Interviewer: The target is a peptidyl-prolyl cis-trans isomerase: MADEQLPTGWEKRLSRSTGQHYYLNVYTKESQWDVPDKPAEPVSSSGPEQVQCSHLLVKHKDSRRPSSWREENITRTKDEALELVKSYREQIVQGKASFADLASKYSDCSSAKRGGDLGSFKRGAMQKPFEEASFALKVGELSEPVFTDSGVHIILRTV

The starting design is a 70-residue minibinder: MFEKFKKFMEKLPEKDKEKIWSLFKLGKYEEVRKELKRLYKKYGLPESEFIEEEEEMKMYLRRFANEYFQ

Folding the sequences together gives this model.
């Protein structure tokens, strides 16, 4: 009986003014008078509030919009796009080319004109796989290939 | 109603689209709403077609951006 006091993530507090107990959600900092019957869930945004990233996007025939400044009608397959992205990533890792140079030449995103720079963004702006990968990076870190409806990306976190 | 929103956004000058996208990327949704409302008025669009709900506005902008900026 005593072992069922509170679900995970709640703290029992005593109101100094009323003498009654209330319950604090440790993640949201919201309080309630009723005993909670479900665990409080962590806020998923516990990392940086915003990041700045660059990316290199290779589109394929199944991309949401299979065209770009490089190619009006993109016909390569998803597998071919992945192989291109892997090749670019390897060149960057080996120091044979810079991220910005490859993005400027080969990215299917309009950010190619800025070396792939997307500027700063918070969660909620980008496609979910892109967001998750970006916010998991350390500053200066280069991602593995990331798939979105736009195509196949590599992502460099710059801030 | 996304197609109506898409047509509106496509007709905007590039500068206006970039401003909306920059504000959206930083989570400045009230500023996005104000700017969209200003642009609807500027271009003579009925306010009845304006997306008042923040969550719906965010969903339409994310979809538009994924199709046209990436």
């Amino acid at each position: 009986m005593a072992d069922e006091q509170l679900p995970t993530g709640w703290e029992k507090r005593l109101s100094r003014s009323t003498g009654q107990h209330y319950y604090l959600n440790v993640y949201t900092k919201e309080s309630q008078w009723d005993v909670p019957d479900k665990p409080a869930e962590p806020v998923s945004s516990s990392g940086p509030e915003q990041v700045q990233c660059s990316h290199l996007l290779v589109k394929h025939k199944d991309s949401r919009r299979p065209s770009s400044w490089r190619e009006e009608n993109i016909t390569r397959t998803k597998d071919e796009a992945l192989e291109l992205v892997k090749s670019y990533r390897e060149q960057i890792v080996q120091g044979k080319a810079s991220f910005a140079d490859l993005a400027s030449k080969y990215s299917d995103c309009s950010s190619a004109k800025r070396g792939g720079d997307l500027g700063s963004f918070k969660r909620g702006a980008m496609q979910k796989p892109f967001e998750e990968a970006s916010f998991a990076l350390k500053v200066g870190e280069l991602s593995e290939p990331v798939f979105t409806d736009s195509g196949v990306h590599i992502i460099l976190r710059t801030v | 109603m996304f197609e109506k929103f898409k047509k509106f956004m496509e007709k905007l000058p590039e500068k206006d689209k970039e401003k909306i996208w920059s504000l959206f990327k930083l989570g400045k949704y009230e500023e996005v709403r104000k700017e969209l409302k200003r642009l609807y008025k500027k271009y003579g669009l009925p306010e009845s077609e304006f997306i008042e709900e923040e969550e719906e506005m965010k969903m339409y902008l994310r979809r538009f951006a994924n199709e046209y900026f990436q």

Where do they meet?

Designer: Binder helix 2 lies against the target stretch from Leu118 to Met126. Helix 4 and the tail reach target Lys59, Arg64, Arg65, Gly124, Gln127 and Ser150. Every complex here is modelled, so the binding outcomes are predictions, not measurements.

Interviewer: With that as the baseline, what about the binder substitutions K25M and E67Y?

Designer: Lys25 touches target Phe121 and hydrogen-bonds to the backbones of Leu118 and Lys122; Glu67 meets target Arg64 and Arg65. The modelled interface deteriorates. The variant cannot be placed reliably, and neither substitution can be singled out.

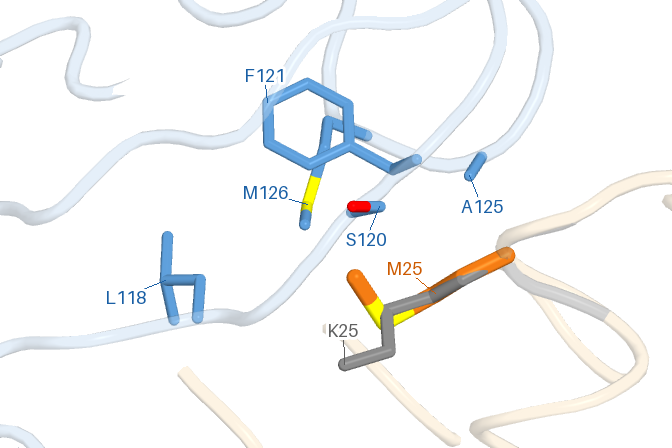
K25M is overlaid on the earlier pose, old side chain gray and new orange, with target Leu118, Phe121 and Met126 in blue. Dashes in these pictures mark polar contacts in a single prediction; only those that persist from model to model count as bonds in the text.

Interviewer: And Q70F? Gln70 hydrogen-bonds to target Gln127, Ser150 and, through its backbone, Lys59.

Designer: The modelled interface improves greatly, making this the baseline. Phe70 keeps the backbone bond and nestles against target His55, Cys109 and Met126, while binder Phe69 gains a backbone bond to target Ser110. This pocket probably prefers a nonpolar ring to an amide.

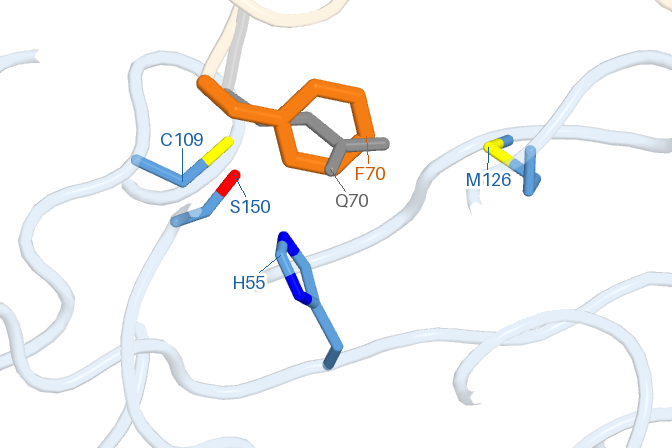
Q70F appears in the new pose with target His55, Cys109 and Met126.

Interviewer: What if F69T and F70S replace both those rings?

Designer: That is predicted to weaken binding sharply. No dependable pose emerges. Serine may leave the pocket unfilled, though threonine could contribute too.

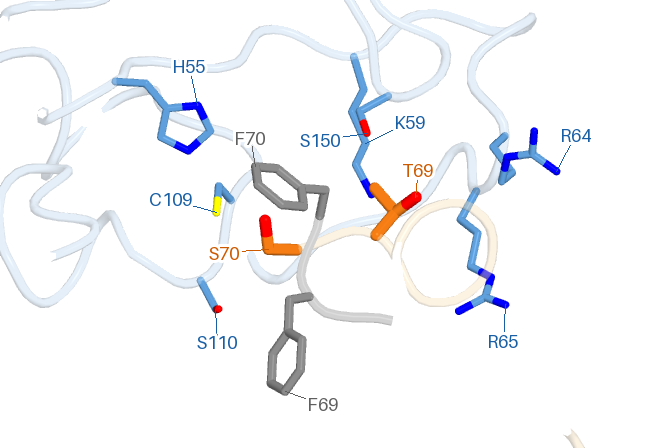
F69T and F70S are shown with target His55, Cys109 and Ser110.

Interviewer: How about K25V? Lys25 now also touches target Ala125.

Designer: The modelled interface deteriorates badly. Valine keeps the contacts with target Phe121, Lys122 and Ala125 but loses the Leu118 bond, suggesting that lysine's reach and hydrogen-bonding tip matter.

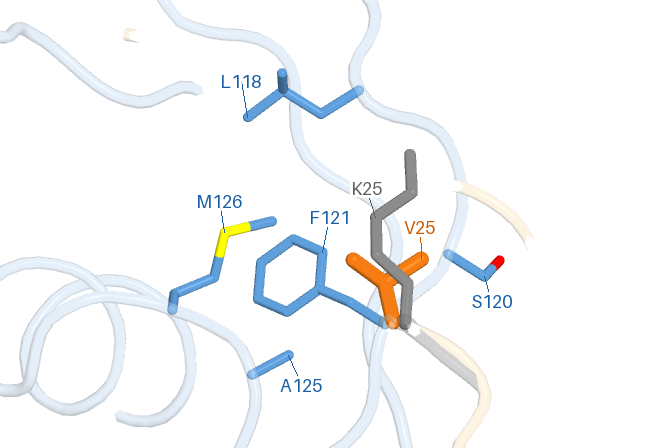
K25V is shown beside target Leu118, Phe121 and Ala125.

Interviewer: And K25M with F70Y, changing that lysine and the pocket ring together?

Designer: Binding is predicted to weaken greatly, with no trustworthy pose. Methionine lacks the amino group and tyrosine may bury a hydroxyl; either could be responsible.

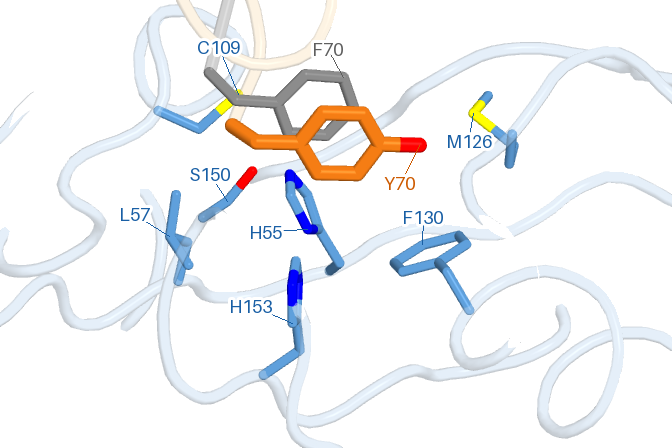
F70Y appears among target His55, Leu57, Cys109 and Met126.

Interviewer: What about E55L with E56R?

Designer: Glu55 grazes target Tyr22, Leu24 and Lys29, while Glu56 hydrogen-bonds to target Ser15, Arg16 and Ser17. Predicted binding is about unchanged, so the baseline stays. Neither replacement holds a contact, and binder Glu67 loses a salt bridge to target Arg64. The contacts don't explain this tolerance.

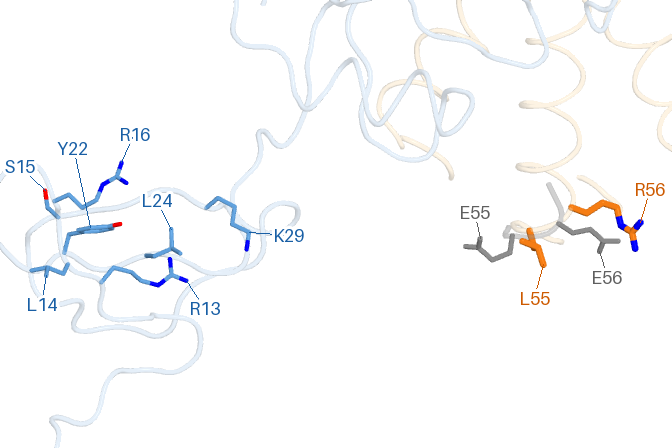
E55L and E56R are shown with target Ser15, Arg16, Tyr22 and Lys29.

Interviewer: And Y60W, where Tyr60 has no lasting target contact?

Designer: The modelled interface holds level. Tryptophan finds no stable partner either and is not kept.

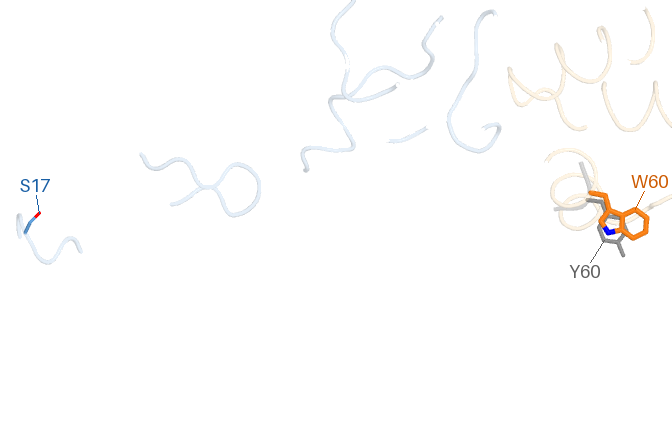
Y60W is shown near target Ser17.

Interviewer: What does K25D do to the lysine bonded to target Leu118?

Designer: It is predicted to weaken binding severely, leaving the pose uncertain. A short, negative side chain presumably cannot replace lysine as a donor to a backbone carbonyl.

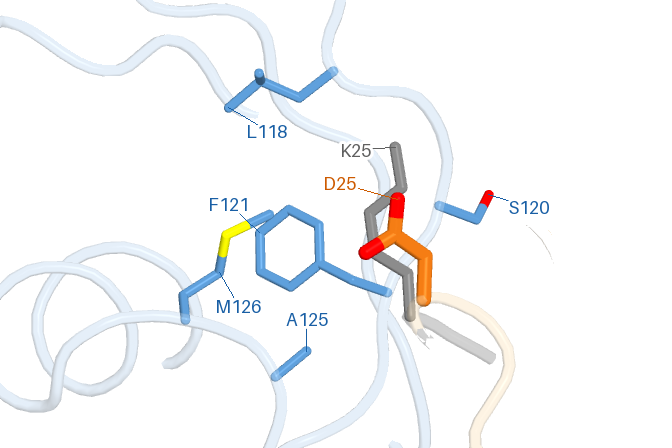
K25D is overlaid on the earlier pose near target Leu118 and Phe121.

Interviewer: And F8L? Phe8, in helix 1, makes no persistent target contact.

Designer: The modelled interface improves, and Leu8 joins the baseline. It stays off the target too, but binder Trp21 and Asn66 gain contacts with target Ala125, and binder Phe70 with target His153. Perhaps the smaller side chain lets the helices settle differently.

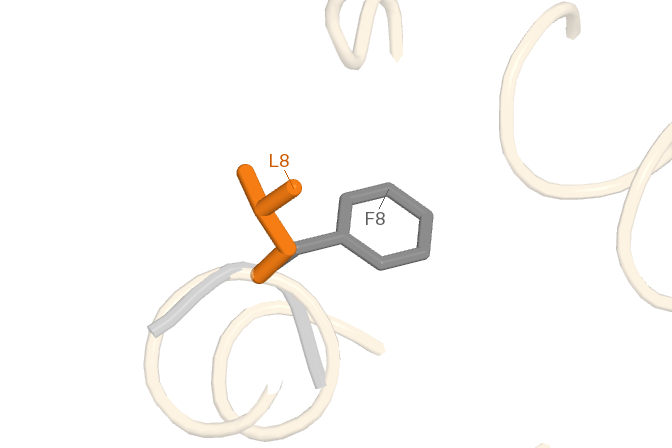
F8L is shown with no target residue close enough to draw.

Interviewer: What about F69Y? Phe69 holds target Ser110 through two backbone hydrogen bonds.

Designer: Binding is predicted to weaken. One bond remains, and binder Trp21, Lys25 and Phe70 lose packing against target Ala125, Met126 and His153, respectively. The added hydroxyl may shift how the whole binder sits.

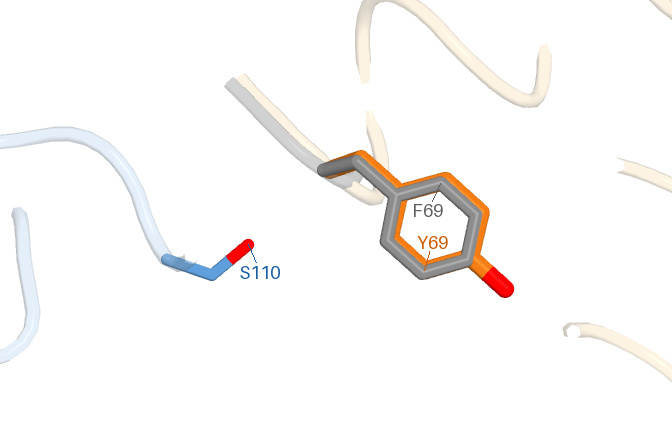
F69Y is shown beside target Ser110.

Interviewer: And E55Q together with R62K?

Designer: Glu55 now rests on target Tyr22 and bonds to Ser31; Arg62 leans on target Ala125. The modelled interface improves, and both enter the baseline. Gln55 adds a bond to the target's Lys29 backbone, plausibly because an amide can donate one. Lys62 bonds to the backbones of target Gly124 and Met126. Binder Trp21 and Phe70 lose their recently gained contacts. Either substitution could account for the net gain.

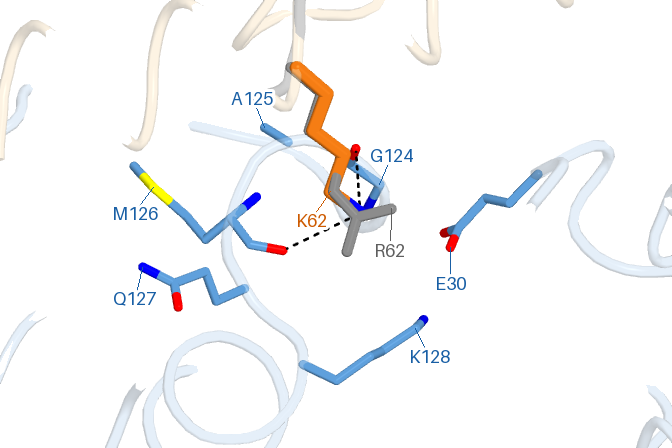
R62K appears with target Gly124, Ala125 and Met126.

Interviewer: How does F69N fare, given that Phe69 bonds to target Ser110 only through its backbone?

Designer: The modelled interface deteriorates sharply, and no reliable pose remains. That contact doesn't explain it, though the ring might steady the end of helix 4.

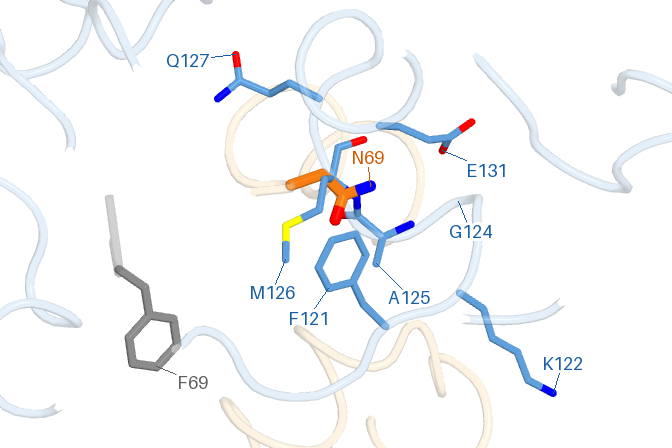
F69N is overlaid on the earlier pose with target Phe121, Ala125 and Met126.

Interviewer: And E67A? Glu67 lies against target Arg64, with its backbone bonded to target Arg65.

Designer: That is predicted to weaken binding greatly. The binder's placement becomes uncertain, possibly because alanine offers the arginines neither reach nor negative charge.

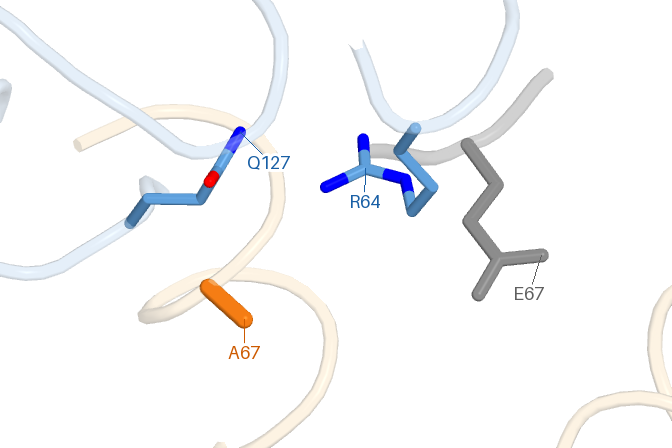
E67A is overlaid on the earlier pose near target Arg64 and Gln127.

Interviewer: What about W21A with E53W?

Designer: Trp21 covers target Met126, while Glu53, in a loop, only brushes target Arg16 and Tyr22. The modelled interface deteriorates severely, without a convincing pose. Losing the ring on methionine is a plausible cause, but this variant doesn't isolate it.

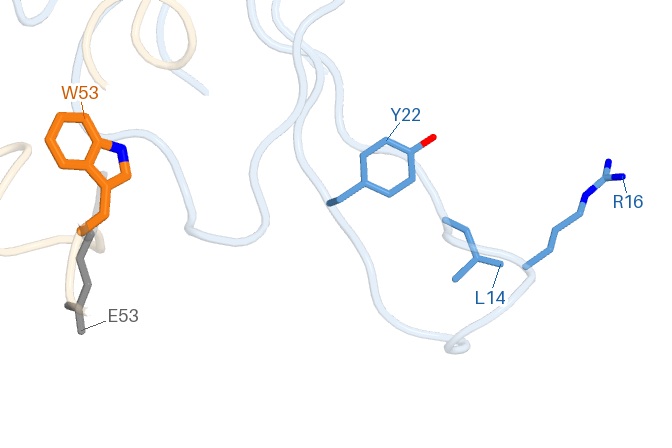
E53W is shown with target Leu14, Arg16 and Tyr22.

Interviewer: And K62A, removing the lysine bonded to target Gly124 and Met126?

Designer: Binding is predicted to weaken sharply. Alanine holds no contact, and binder Asn66 loses its bond to target Ala125. A long hydrogen-bond donor seems to secure this target loop.

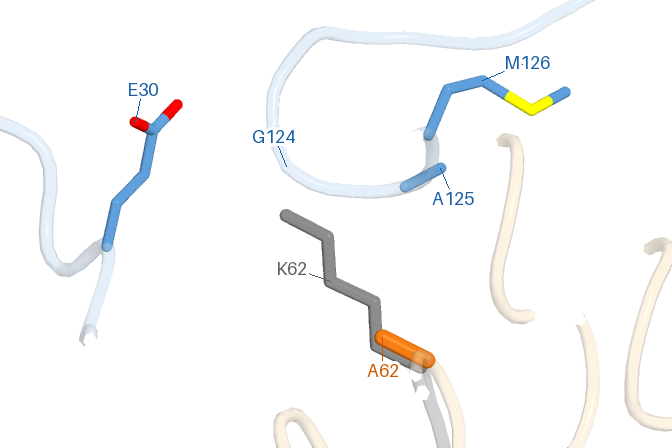
K62A appears beside target Gly124, Ala125 and Met126.

Interviewer: What of K58W? Lys58, in helix 4, bonds to the backbone of target Lys29.

Designer: The modelled interface deteriorates greatly. Tryptophan makes no stable contact. Binder Glu52 gains a salt bridge to target Arg16, but binder Glu18 loses one to target Lys113. The rigid ring probably cannot reach the backbone as flexible lysine does.

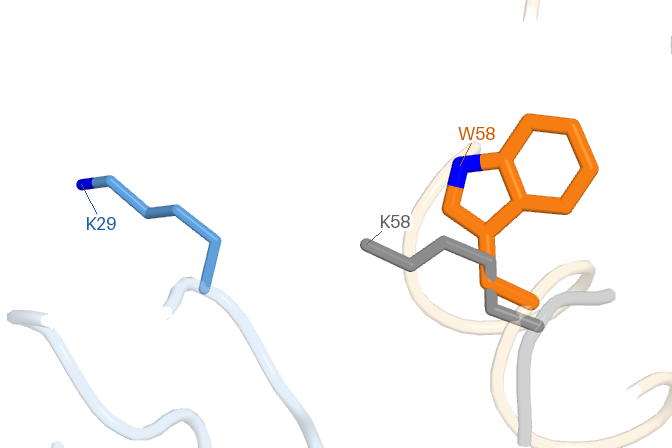
K58W is shown near target Lys29.

Interviewer: And E53R with F70E?

Designer: Glu53 skims target Arg16 and Tyr22; Phe70 sits among target His55, Cys109, Leu118 and Met126. The pair is predicted to weaken binding severely, with no dependable pose. Burying a charge in that pocket is likely costly, though E53R may share the blame.

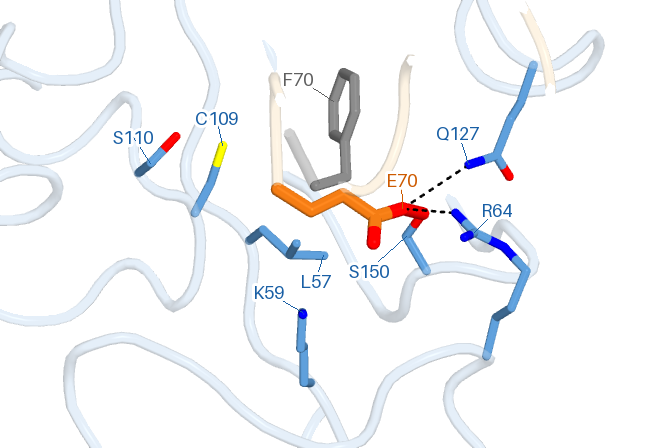
F70E appears with target Leu57, Lys59 and Cys109.

Interviewer: What about E67R, at the glutamate beside target Arg64 and Arg65?

Designer: The modelled interface deteriorates badly, and the pose is unresolved. Charge repulsion is plausible, and with E67A this suggests a preference for an acid here.

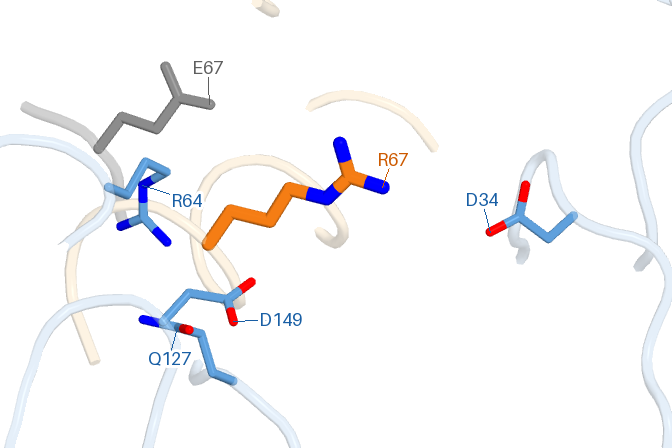
E67R is overlaid on the earlier pose near target Arg64 and Gln127.

Interviewer: And Y60M? Tyr60 now rests against target Trp33.

Designer: Predicted binding is essentially unchanged, and the baseline stands. Methionine only grazes Trp33, so that packing probably contributes little.

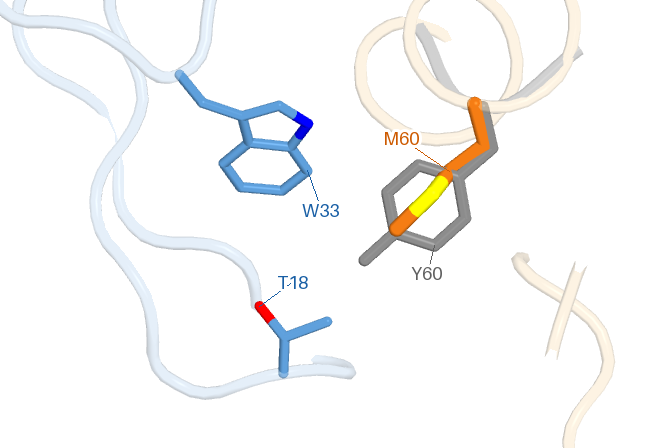
Y60M is shown with target Thr18 and Trp33.

Interviewer: Which design comes out best overall?

Designer: The one carrying F8L, E55Q, R62K and Q70F, which has a confidently modelled interface and is predicted to bind far better than the start: MFEKFKKLMEKLPEKDKEKIWSLFKLGKYEEVRKELKRLYKKYGLPESEFIEEEQEMKMYLKRFANEYFF

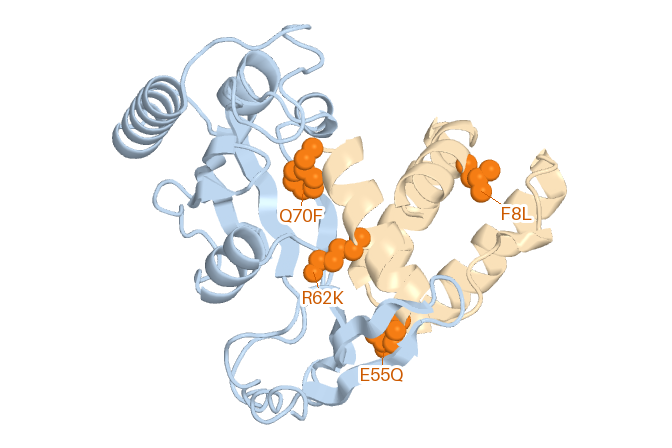
The final complex shows the target in pale blue, the binder in pale orange and the substituted side chains as orange spheres.

Interviewer: So what does this target want from a binder?

Designer: The predictions favor phenylalanine at binder position 70, in the pocket formed by target His55, Cys109, Leu118 and Met126. They favor long, flexible donors to the target backbone: lysine at 25 for Leu118, at 58 for Lys29, and at 62 for Gly124 and Met126. They also favor binder Glu67 beside target Arg64, Phe69 ending helix 4, and Leu8 away from the interface. Binder Trp21 and Gln55 look worth keeping, though neither is changed alone, while positions 56 and 60 appear tolerant.

They argue against small or charged residues in the pocket, short or bulky replacements for those lysines, alanine or arginine at 67, and tyrosine or asparagine at 69.